Client: Which surface of the target does this antibody Fv cover?

Consultant: It covers a largely hydrophobic patch of strands, with neighbouring helices and loops, on the putative regulatory protein HPQ03_16430. Charged side chains lie around the rim. All structures and binding effects here are computed, not measured.

Client: The target sequence is: MEQNLLSIGFGSTVVADRVVAIVSPNSAPMKRLKDEAKKDKRLIDATHGRRTRAIIIMDSNHIVLSAIQAETVSQRYSTL

The starting binder is: VH: QITLKESGPTLVKPTQTLTLTCTFSGFLFINFVVSLSWIRQPPGKALEWLASIFASDKKFYNPSLKSRLTVTKDTSKNQVVLTMTNMDPVDTATYYCARFDFLGFEYWGQGTLVTVSS VL: DIQMTQSPSSLSTSVGDRVTITCRASQDSGIYFAWYQQKPGKAPKLLIYDASKLQSGVASRFSGSGSGTDFTFTISSLQPEDVATYFCQQGNFFSSTFGQGTKLEIK

Consultant: Numbering is sequential along each chain. Binder residues are marked HC for the heavy chain or LC for the light chain, and unmarked residues are the target's. Each mutant is compared with its parent, the best design so far.

Client: What does HC Ser56Leu do in CDR-H2?

Consultant: Predicted binding is essentially unchanged. Serine hydrogen-bonds to the backbone of target Val19 and Val20, whereas leucine rests against Val19 and Tyr77. HC Leu103 also reaches Pro29, while HC Phe32 leaves Tyr77. These gains and losses may cancel, and the parent stays.

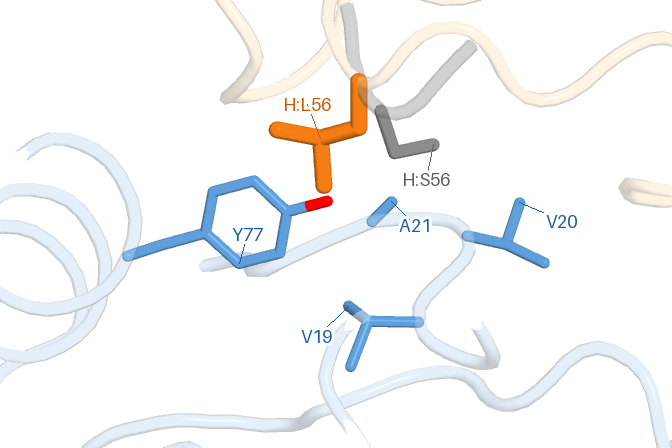
HC Ser56Leu, with the old side chain gray, the new one orange, and target Val19, Val20, Ala21 and Tyr77 blue. Here and below, any dashes link polar atoms that lie close in one sampled model; a bond that most other predictions lack is treated as absent in the text.

Client: And LC Ile31Val, in CDR-L1?

Consultant: Predicted affinity stays about the same. The shorter side chain keeps isoleucine's contact with target Pro29 but loses Leu33. Possibly in compensation, LC Gly30 gains a backbone hydrogen bond to Arg32 and HC Ser56 settles against Val20. Isoleucine is retained.

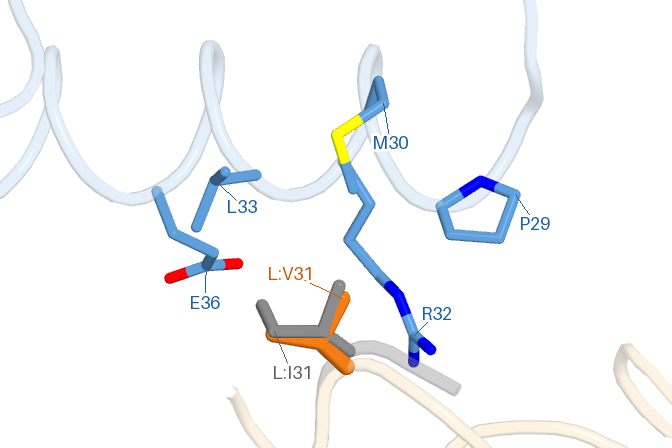
LC Ile31Val beside target Pro29, Arg32 and Leu33.

Client: How does HC Phe60Leu fare?

Consultant: Predicted binding is greatly reduced. In the parent, this CDR-H2 ring lies against target Val20, but the mutant cannot be placed reliably on the target. Leucine is also hydrophobic, so the ring's reach or flat face may be what matters. Phenylalanine stays.

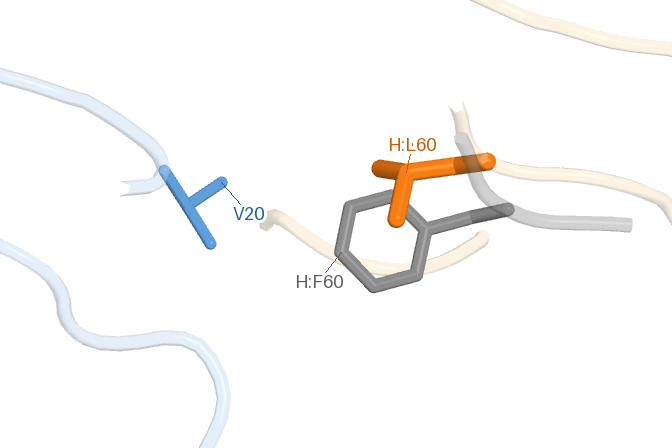
HC Phe60Leu next to target Val20.

Client: What about HC Phe54Arg, in the same loop?

Consultant: It is predicted to bind far more weakly and is set aside. Phenylalanine covers target Val20 and Ala21, while arginine yields no dependable arrangement of the complex. Burying a charge against those nonpolar side chains is a plausible cost.

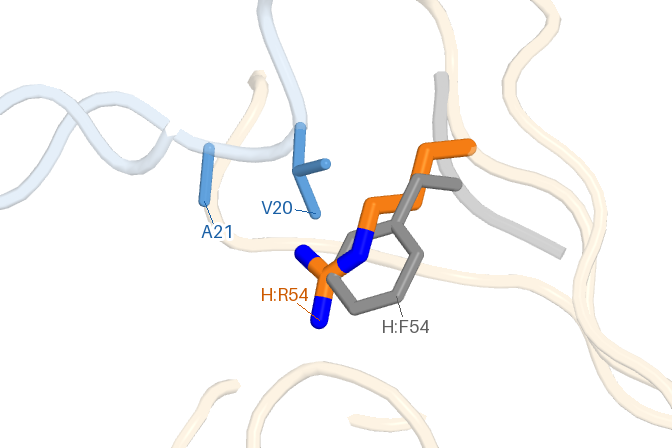
HC Phe54Arg with target Val20 and Ala21.

Client: What happens with HC Lys58Leu?

Consultant: Predicted affinity decreases sharply. This CDR-H2 lysine forms a salt bridge with target Asp59, hydrogen-bonds to the Asp17 backbone, and lies along Arg18 and Val20. The mutant's placement is uncertain, but leucine can supply neither polar interaction, which probably explains the drop. Lysine remains.

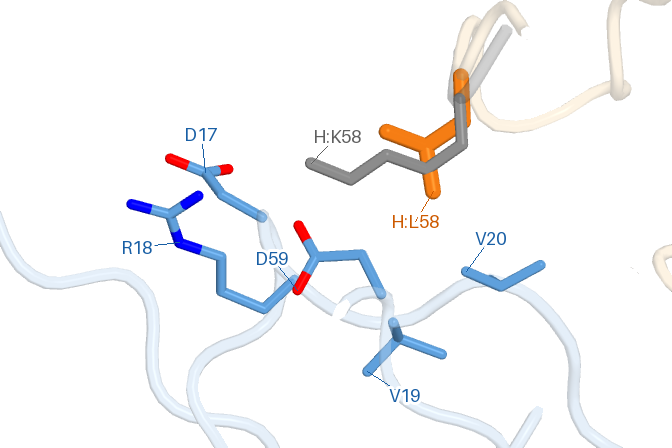
HC Lys58Leu among target Asp17, Arg18, Val20 and Asp59.

Client: How does LC Ile31Tyr compare with the parent?

Consultant: It is predicted to bind about as tightly. Tyrosine gives up target Pro29, keeps Leu33 and touches Glu36, adding a hydrogen bond to Arg42 and a backbone hydrogen bond to Arg32. HC Phe102 also meets Ile57. New polar bonds may merely replace bonds to water, and the mutation is not kept.

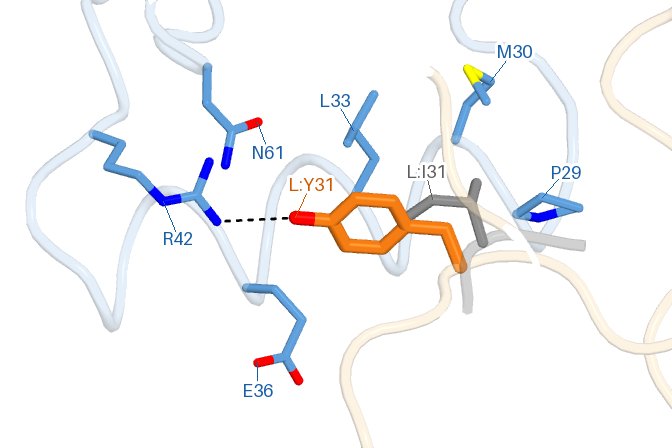
LC Ile31Tyr near target Pro29, Leu33, Glu36 and Arg42.

Client: What does HC Phe102Leu do in CDR-H3?

Consultant: Predicted binding is improved, making this the new parent. Either side chain contacts target Val23, but the neighbours shift: HC Val33 now meets Val23, and LC Phe93 exchanges Leu33 for Ala21 and Val23. The smaller leucine may let them sit closer to the strand.

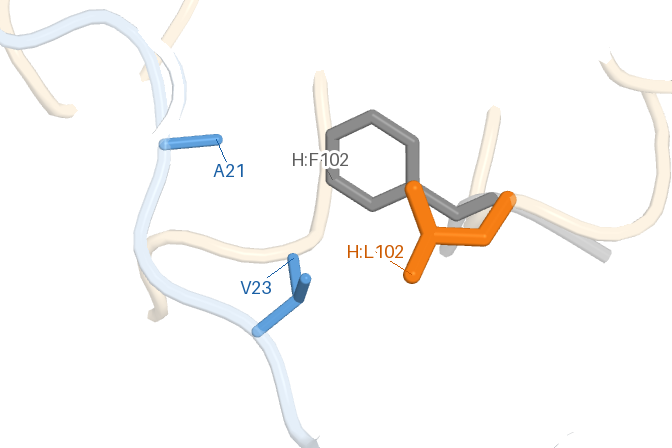
HC Phe102Leu beside target Ala21 and Val23.

Client: On that parent, what about HC Ser56Tyr?

Consultant: The mutation is predicted to weaken binding severely, so serine stays. Where serine bonds to the backbone of target Val19 and Val20, tyrosine gives no trustworthy model of the complex. Since leucine is tolerated here, the bulky, rigid ring is a likelier cause than lost hydrogen bonds alone.

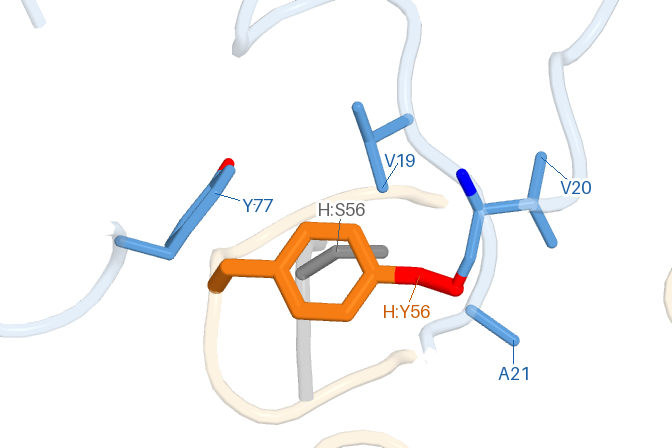
HC Ser56Tyr with target Val19, Val20 and Tyr77.

Client: And HC Phe32Leu, in CDR-H1?

Consultant: Predicted affinity increases, and the mutation is carried forward. Like phenylalanine, leucine touches target Ile22 and Tyr77, and its backbone hydrogen-bonds to that of Ile22. HC Ser56 gains packing against Val20. An aliphatic side chain may fit more easily between strand and helix, though such similar contacts leave the reason open.

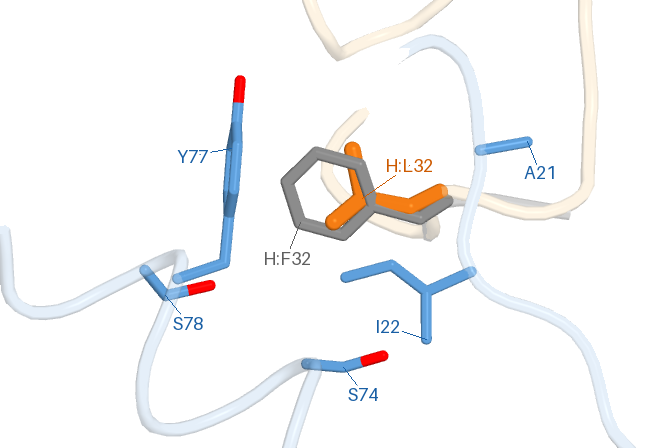
HC Phe32Leu near target Ile22, Ser74 and Tyr77.

Client: What is the result for HC Phe60Val?

Consultant: This mutant is predicted to bind much more weakly and is dropped. Valine loses the ring's contact with target Val20 and finds no stable substitute. The backbone bond from HC Leu32 to Ile22 and the packing of HC Ser56 against Val20 also disappear, although LC Phe94 gains Ile57. Together with the leucine result, this suggests the ring helps seat the heavy chain.

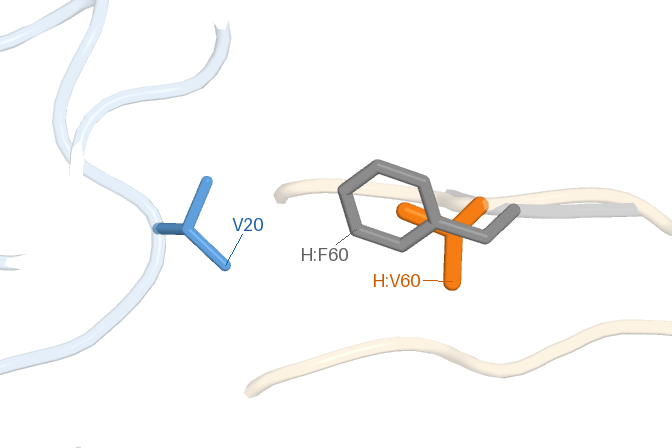
HC Phe60Val next to target Val20.

Client: How about LC Phe93Met, in CDR-L3?

Consultant: Predicted binding is reduced. Phenylalanine spans target Ala21, Val23, Met30 and Ile57, of which methionine keeps only Ile57. LC Phe94 picks up Ile57, but HC Leu32 loses its backbone bond and HC Ser56 its packing against Val20. A slender chain seems to cover this patch less well, so the ring stays.

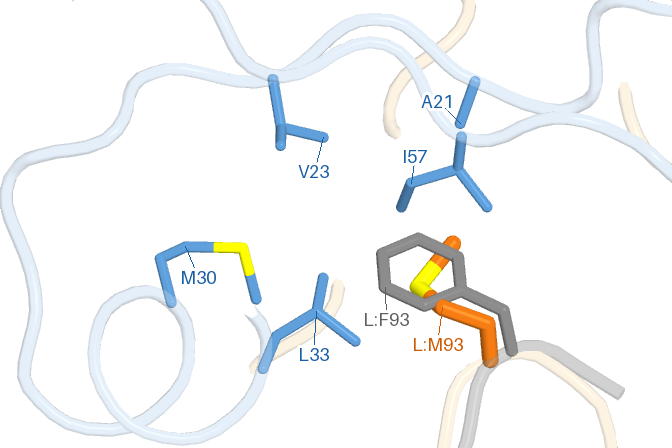
LC Phe93Met among target Ala21, Val23, Met30 and Ile57.

Client: What comes of HC Phe54Trp?

Consultant: It is predicted to strengthen binding and joins the parent. Tryptophan covers target Val20 and Ala21, as phenylalanine does. Elsewhere, HC Ser56 gains a backbone hydrogen bond to Tyr77 and LC Phe94 reaches Ile57, while LC Ile31 loses a backbone hydrogen bond to Arg32. Given the arginine result, a broader aromatic face probably matters more than size alone.

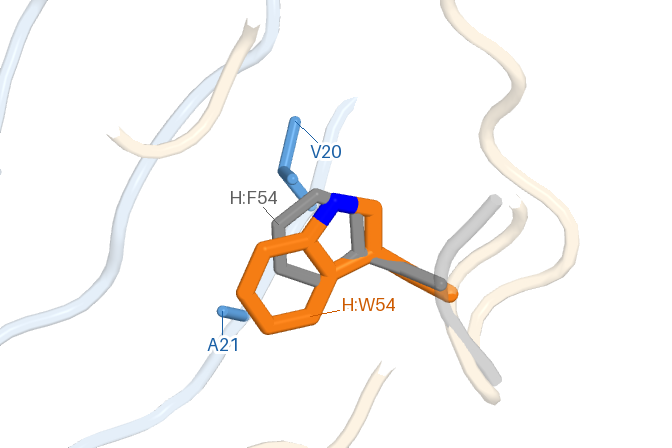
HC Phe54Trp beside target Val20 and Ala21.

Client: And HC Leu32Tyr?

Consultant: Predicted affinity decreases, so leucine is retained. In this parent it contacts target Ala21, Ile22 and Tyr77 and makes the backbone bond to Ile22. Tyrosine loses all of these and touches only Ser74. Its larger, polar-tipped ring may push the loop off the strand.

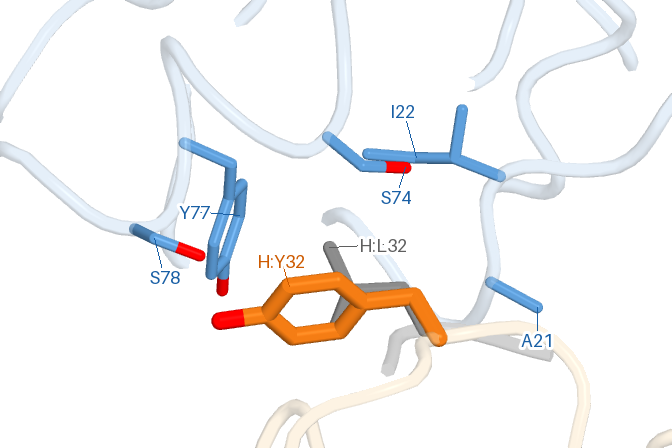
HC Leu32Tyr with target Ala21, Ile22, Ser74 and Tyr77.

Client: What does HC Val33Ala do, one position along?

Consultant: Predicted binding is greatly improved, and this becomes the parent. Valine rests against target Val23, whereas alanine only grazes Ile22 and Val23, so the contacts do not explain the gain. Removing a branched side chain might relieve crowding beside the backbone bond of HC Leu32.

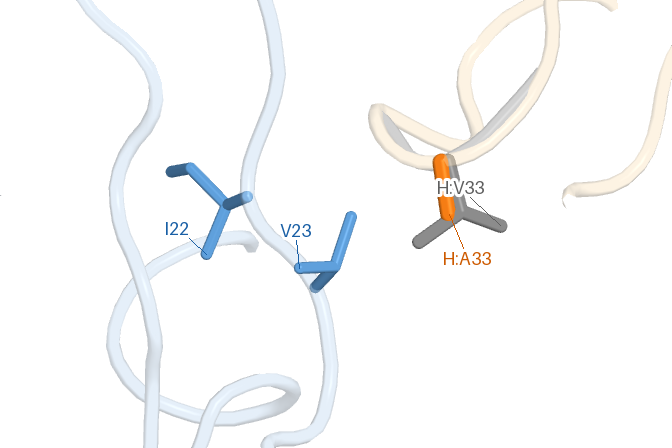
HC Val33Ala near target Ile22 and Val23.

Client: How does LC Phe93Ile fare?

Consultant: It is predicted to bind more weakly. Like methionine, isoleucine holds target Ile57 but loses Ala21, Val23 and Met30. LC Phe94 also slips off Ile57. Both replacements point to a need for the ring's breadth, and phenylalanine remains.

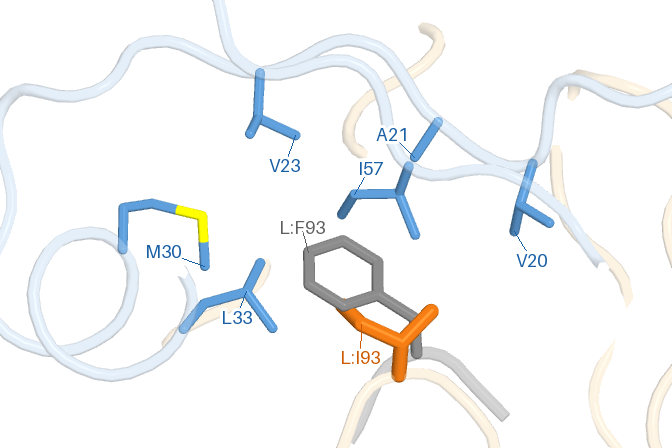
LC Phe93Ile among target Ala21, Val23, Met30 and Ile57.

Client: What about its neighbour, with LC Phe94Leu?

Consultant: The mutation is predicted to weaken binding and is left out. Phenylalanine touches target Ile57 and Asn61, but leucine reaches only Asn61, and LC Tyr32 loses Met30. The ring may help hold the light chain against the hydrophobic patch.

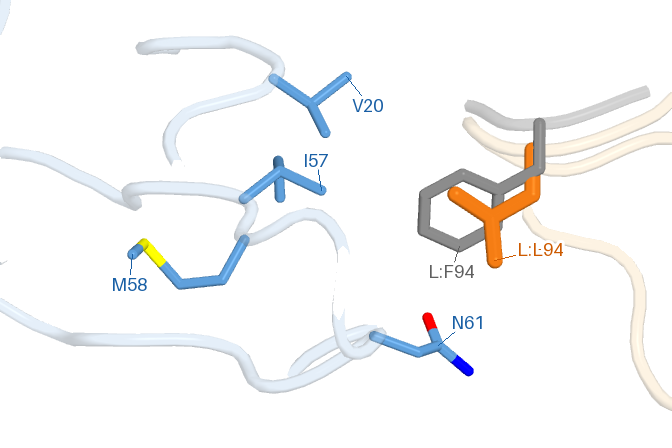
LC Phe94Leu beside target Ile57 and Asn61.

Client: And HC Leu32Met?

Consultant: Predicted binding is about unchanged, so the parent stands. Methionine reproduces leucine's contacts with target Ile22, Ser74 and Tyr77, along with the backbone bond to Ile22. This site appears to prefer either of these nonaromatic side chains to the rings tried.

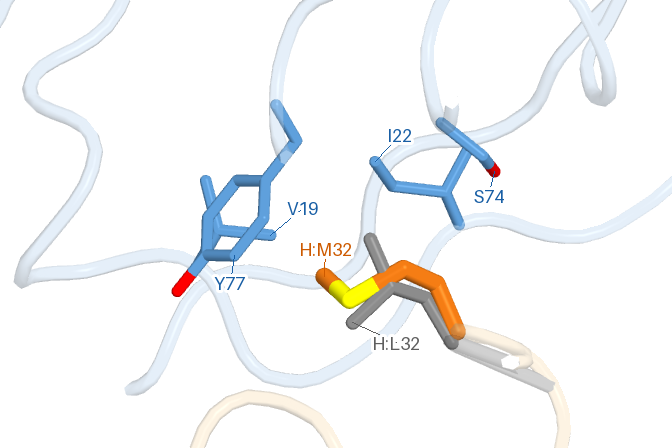
HC Leu32Met with target Ile22, Ser74 and Tyr77.

Client: Which design ranks highest overall?

Consultant: The one combining HC Phe32Leu, HC Val33Ala, HC Phe54Trp and HC Phe102Leu with the starting light chain. It is predicted to bind far more tightly than the start, and its interface is modelled with confidence.

Its sequence is: VH: QITLKESGPTLVKPTQTLTLTCTFSGFLFINLAVSLSWIRQPPGKALEWLASIWASDKKFYNPSLKSRLTVTKDTSKNQVVLTMTNMDPVDTATYYCARFDLLGFEYWGQGTLVTVSS VL: DIQMTQSPSSLSTSVGDRVTITCRASQDSGIYFAWYQQKPGKAPKLLIYDASKLQSGVASRFSGSGSGTDFTFTISSLQPEDVATYFCQQGNFFSSTFGQGTKLEIK

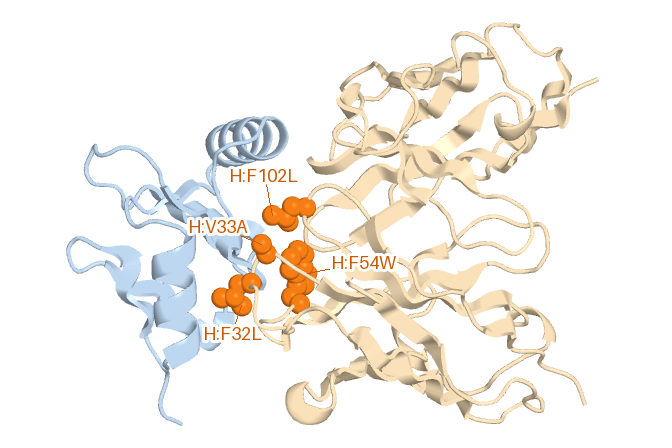
The whole final complex, with the target pale blue, the binder pale orange, and side chains that differ from the start as orange spheres.

Client: So what does this target want from a binder?

Consultant: The predictions favor aromatic cover over the target strand from Val20 to Val23 and nearby Ile57. That means tryptophan at HC 54 and phenylalanine at HC 60, LC 93 and LC 94. At the rim, they favor lysine at HC 58, which pairs with target Asp59 and the Asp17 backbone.

Where the heavy chain meets target Ile22 and Val23, they favor less bulk: leucine or methionine at HC 32 with its backbone bond intact, alanine at HC 33, and leucine at HC 102. LC 31 accepts isoleucine, valine or tyrosine, and HC 56 serine or leucine.

They disfavor arginine at HC 54, tyrosine at HC 32 or HC 56, leucine in place of HC Lys58, and nonaromatic replacements for the rings at HC 60, LC 93 and LC 94, even hydrophobic ones.